Q: The target is a SIMPL domain-containing protein from Methylobacterium: MESVGQVREMLAPDRAGIALRIEATGATAEAASRSLAAKVNRVLGVVTAAGIAEADTESDGPTVQELYETVRDERGREQIEKRRRTGYSAAYGLTLTTSNLAGLPELLPRLSEAEGLVSGVEFSLSDARSRLLALEERAVKDALERAGRLIAASGARPGRILAIAIPGDEGMDMRRAGRPMKAAAPAADREIRLPIRPGRITIEARVSVTVEIVAP

The starting minibinder has 90 residues: SDEFEFSLRLGNQRFEFEIDADDDEEEVTDVLNDLAQFVFQFGNYPEFKEFLEEALREIRRVIRRVDLPEDRRRLFLRFLDYLLEQLRRR

Where do they meet?

A: Binder helices 1 and 3 lie against the target's helical stretch from L101 to E113. Helix 1 also reaches target strand residues from V118 to F123 and a loop at P198 and G199. Every structure and binding outcome here is computed, not measured.

Q: The first variant has F42H in helix 1, with L75S and F79V in helix 3. Binder F42 has no stable contact, L75 meets target E106, and F79 covers target P105, L108 and P109. Tighter, looser or the same?

A: Much looser, by prediction, so the start remains the running best. No reliable pose emerges. Shrinking two hydrophobic contacts with nothing to compensate may be responsible, though no swap is isolated.

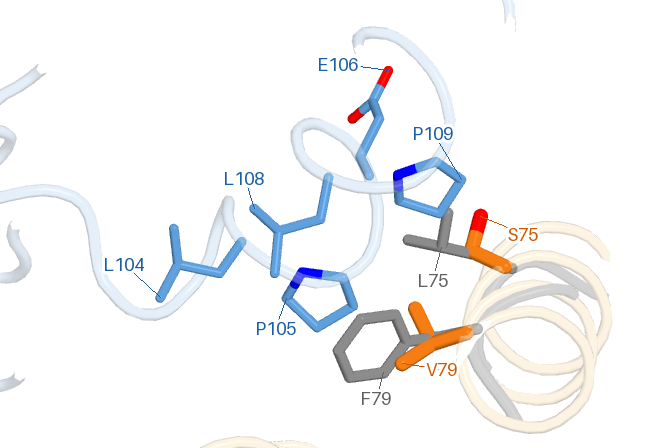
F79V and L75S on the earlier pose near target P105, E106, L108 and P109, with old side chains gray, new ones orange and target residues blue. The close-ups each come from a single predicted structure, whose polar contacts are dashed; a bond that most other predictions lack is treated as absent in the text.

Q: Binder Q13, in strand 2, grazes target I192. How would Q13E fare?

A: Likely better, and it joins the running best. The pose shifts, E13 brushes target R175 and R179, and binder E16 settles against target R193. A negative charge plausibly suits these arginines.

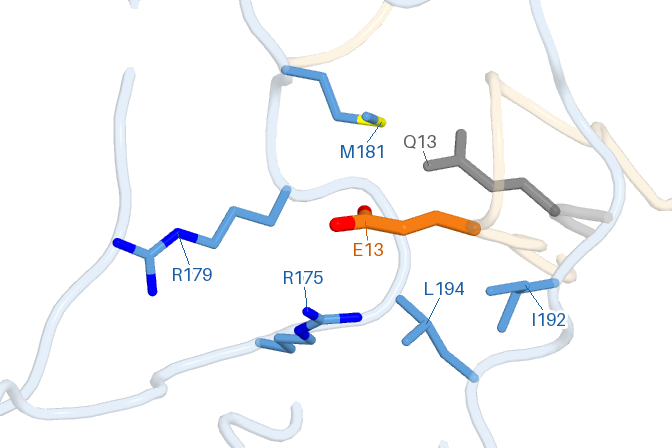
Q13E near target R175, R179 and I192.

Q: Binder L10 in strand 1 lightly touches target M181 and P186, E13 those two arginines, and Q86 in helix 3 target S112 and L117. Do L10A, E13R and Q86E undermine the running best?

A: Yes, predicted binding falls sharply. A10 and R13 hold no contact, E86 skims target S112 and V118, and binder Y82 loses a hydrogen bond to S112. Repulsion between R13 and the target arginines may contribute.

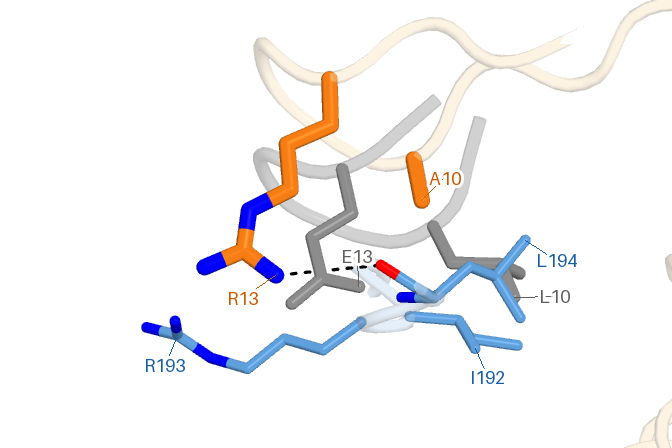
E13R and L10A with target I192, R193 and L194.

Q: Binder R14 in strand 2 rests on target I192 and R193, A36 in helix 1 has no lasting partner, and F79 covers target P105, L108 and P109. Are R14E, A36I and F79A a gain or a loss?

A: A predicted gain, and all three carry forward. In a shifted pose, I36 nestles against target L104, P105, L108 and V121, A79 keeps only P105, and E14 skirts target R193 through I196. Binder L32 gains target P105, while binder F76 loses it. Isoleucine probably takes over hydrophobic packing from F79, and glutamate may relieve repulsion from target R193, but the credit cannot be divided.

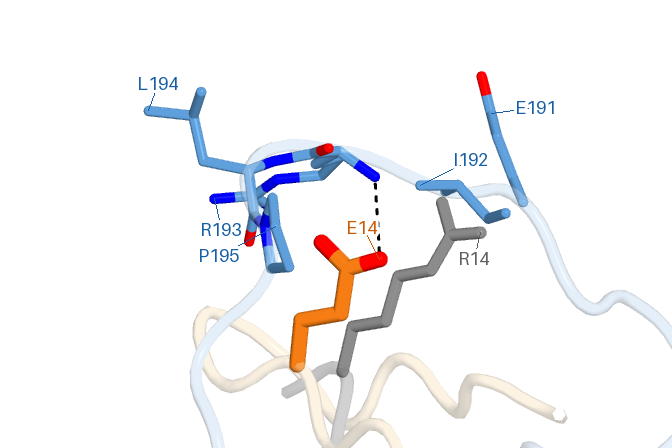
R14E beside target I192, R193, L194 and P195.

Q: Binder S7 in strand 1 has no stable contact, E16 in strand 2 grazes target P195, I196 and P198, and L32 in helix 1 sits on target P105. What is the verdict on S7P, E16D and L32N?

A: Far looser, as modelled. P7 and D16 have no partners. N32 still meets target P105, but the pose moves and binder I36 loses target L104 and P105. Asparagine may disturb that hydrophobic patch, and proline may distort the binder's strand.

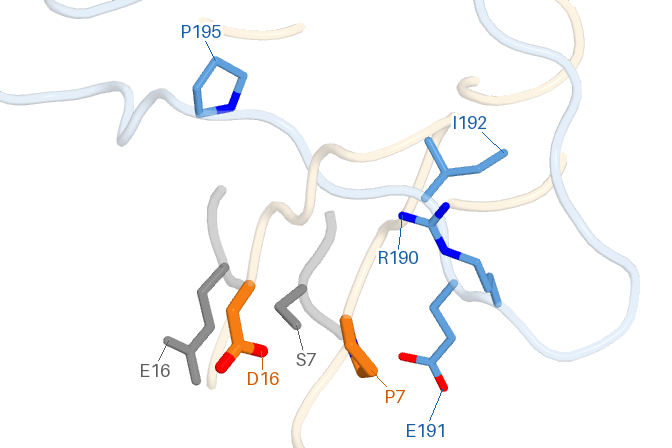
E16D and S7P with target R190, E191, I192 and P195.

Q: Binder F40 in helix 1 lies across target V118, S119, G120 and V121. How would the binder do with F40T?

A: Likely much worse, with no dependable pose. Target G120 has no side chain, presumably leaving a flat surface that a ring can cover and a short threonine cannot.

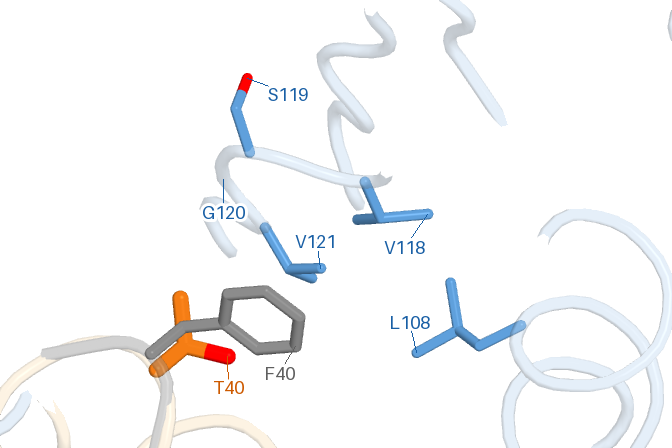
F40T on the earlier pose, by target L108, V118, S119, G120 and V121.

Q: In helix 1, binder D30 lacks a steady partner, while Q37 meets target F123 and hydrogen-bonds to the target's G199 backbone. Binder Y82 in helix 3 contacts target L108, P109 and S112. Do D30Q, Q37F and Y82F undermine what works?

A: No, they are predicted to build on it, becoming the running best. F37 contacts target F123, P180 and G199, F82 adds target V118, and Q30 brushes target R197. As the pose adjusts, binder Q41 hydrogen-bonds to the target's V121 backbone. Broader nonpolar packing probably helps, though no swap is tested alone.

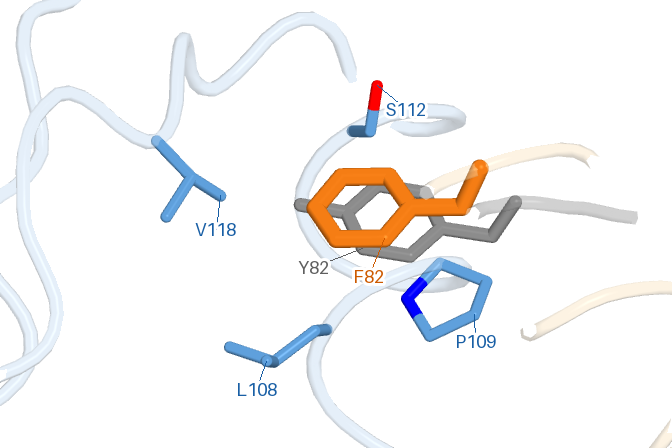
Y82F among target L108, P109, S112 and V118.

Q: Binder L8 in strand 1 has no regular contact, and terminal R90 grazes target S119. Binder R78 in helix 3 forms a salt bridge with target E113, near target R110. Gain or loss for L8F, R78K and R90D?

A: Neither, by prediction, so they are not kept. K78 retains the bridge and meets target P109, while F8 and D90 engage nothing. Either positive side chain seems to serve at 78.

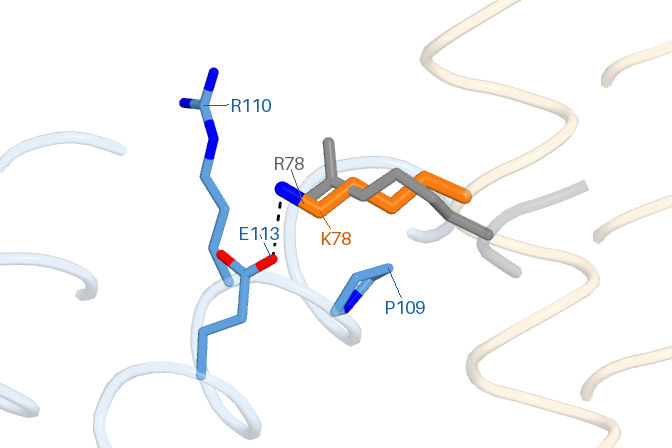
R78K with target P109, R110 and E113.

Q: Binder L8 and R9 in strand 1 hold no contact, and E16 skims target I196 and P198. Tighter or looser with L8N, R9E and E16K?

A: Computed binding is about the same, and the running best stands. None of the new residues holds the target, which may explain it, although binder F48 gains target L194.

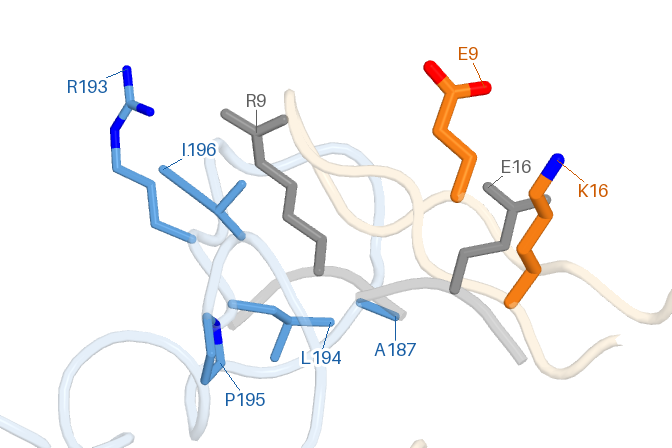
E16K and R9E with target A187 and R193 through I196.

Q: Binder R9 and E18, the latter in strand 2, lack stable partners, and R90 just reaches target S119. How would R9H, E18D and R90Q compare?

A: Likely on par, so nothing carries forward. None makes a lasting contact, suggesting these positions are peripheral.

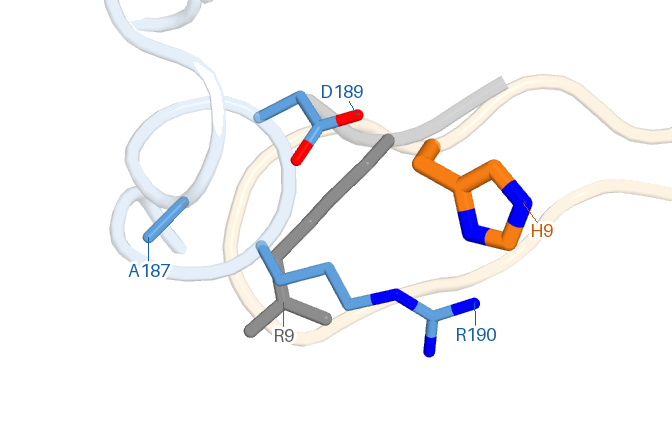
R9H with target A187, D189 and R190.

Q: In strand 1, binder E5 has no partner and S7 grazes target A188. Binder T29 in helix 1 rests on target A102. Do E5R, S7V and T29I set the design back?

A: No, it is expected to keep pace, without displacing the running best. R5 and V7 hold no contact, and binder F37 picks up target P198. I29 still meets target A102, which apparently accepts either branched side chain.

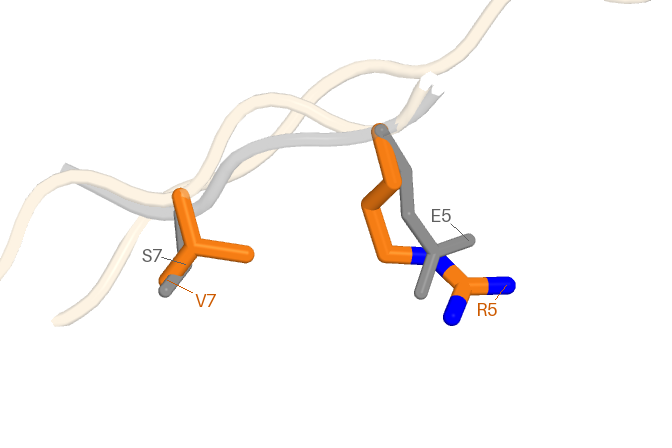
S7V and E5R, with no target residue close enough to draw.

Q: Binder E50 in helix 2 makes no consistent contact. Is E50R a gain or a loss?

A: Neither is predicted, and it is set aside. R50 also finds no partner, so its charge probably matters little.

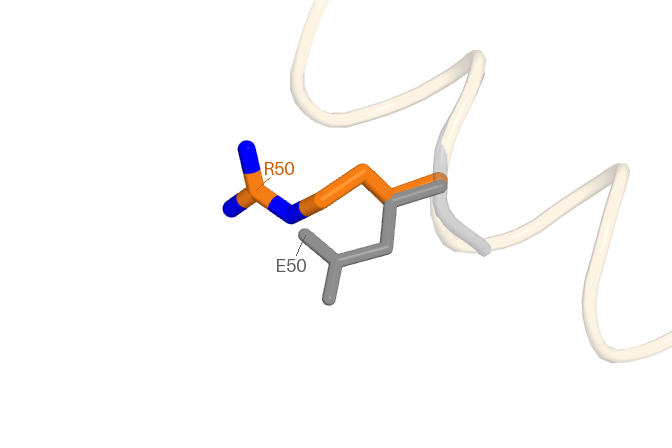
E50R, with no target residue within drawing range.

Q: Binder N12, in a loop, also lacks a steady contact. What is the verdict on N12G?

A: About the same, as modelled, leaving the running best unchanged. G12 stays unengaged, so there is seemingly little to lose.

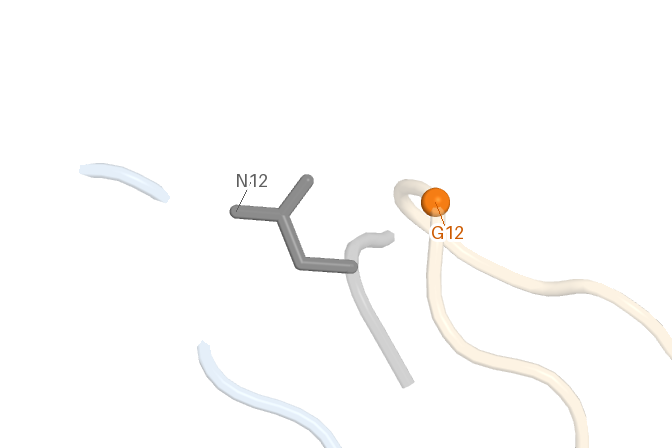
N12G, with no target residue near enough to show.

Q: Binder F4 in strand 1 has no partner, E16 brushes target I196 and P198, and F40 spans target V118 through V121. How would F4Y, E16K and F40Y fare?

A: Likely level with the running best, which stays. Y4 and K16 hold no contact. Y40 preserves the packing and adds a hydrogen bond to the target's V118 backbone. Binder L10 and F42 gain target I192 and L194 respectively, while binder I36 loses target P105. Keeping the ring seems sufficient, and the added bond brings no evident net benefit.

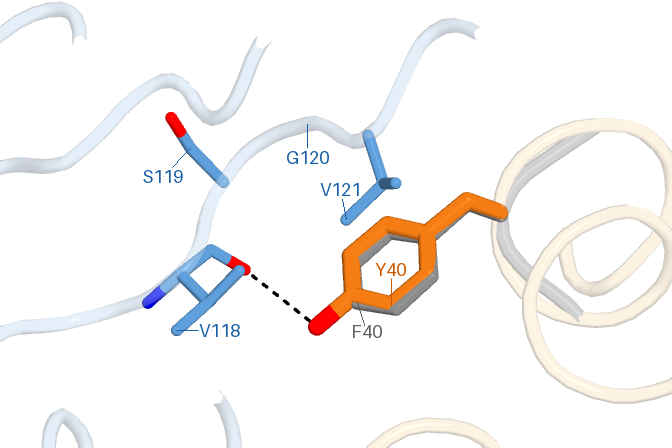
F40Y against target V118, S119, G120 and V121.

Q: Does F40Q, replacing that same ring over the target strand, undermine the running best?

A: Yes, severely in the prediction, and no trustworthy pose remains. Flexible, polar glutamine probably cannot supply the broad face that phenylalanine and tyrosine share.

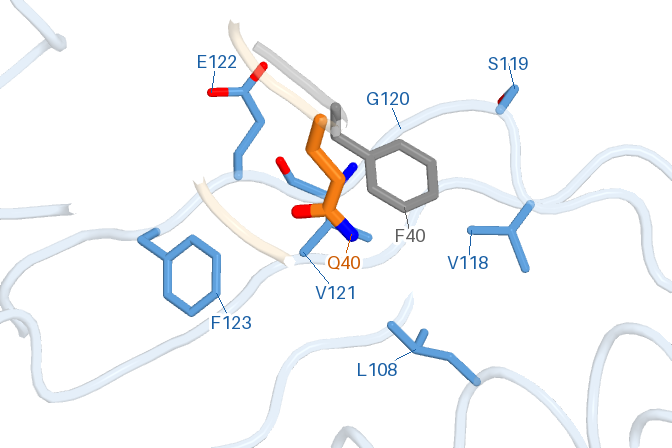
F40Q on the earlier pose, by target L108 and V118 through F123.

Q: Binder S7 lightly touches target A188. Would S7G be a gain or a loss?

A: Neither, as computed, so it is not adopted. G7 loses that touch, which apparently contributes little.

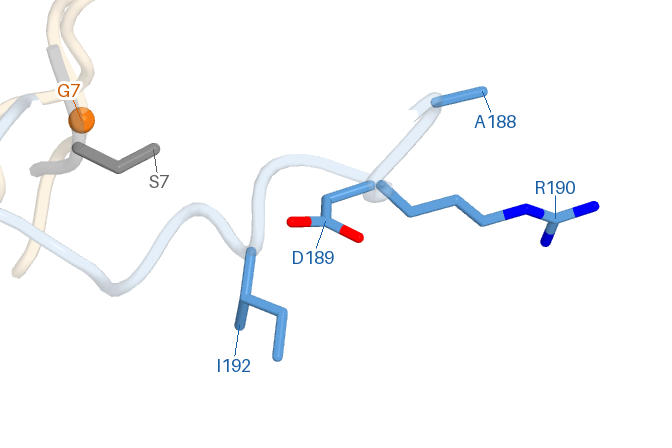
S7G with target A188, D189, R190 and I192.

Q: Which design is best overall?

A: The one carrying Q13E, R14E, D30Q, A36I, Q37F, F79A and Y82F: SDEFEFSLRLGNEEFEFEIDADDDEEEVTQVLNDLIFFVFQFGNYPEFKEFLEEALREIRRVIRRVDLPEDRRRLFLRALDFLLEQLRRR

It is predicted to bind far better than the start, with a confidently modelled interface.

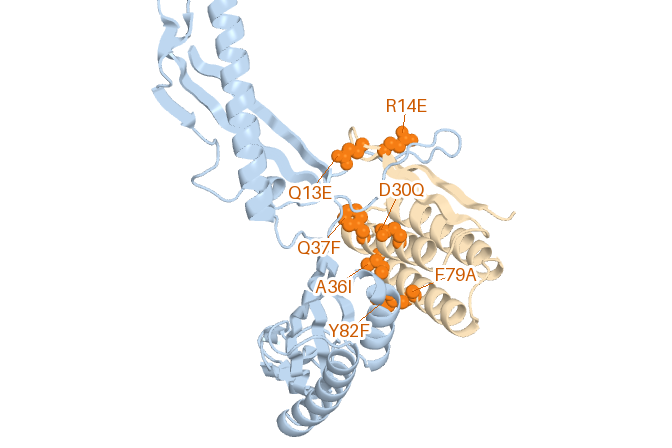
The final complex, with the target pale blue, the binder pale orange and side chains that differ from the start as orange spheres.

Q: What does this target want from a binder?

A: The predictions favor a largely hydrophobic face on helices 1 and 3. The clearest preference is an aromatic ring at binder 40, over target V118 through V121. Grouped swaps support isoleucine at 36 against target L104, P105 and L108, alongside which alanine suffices at 79. They also support phenylalanine at 37 by target F123, and at 82 by target L108 and P109.

Around that core, the predictions favor glutamate at binder 13 and perhaps 14, toward the target's arginines, and accept arginine or lysine at 78 opposite target E113. They argue against threonine or glutamine at 40. Less certainly, they disfavor arginine at 13, a polar residue at 32, proline in strand 1, and shrinking 75 and 79 together without replacing their packing.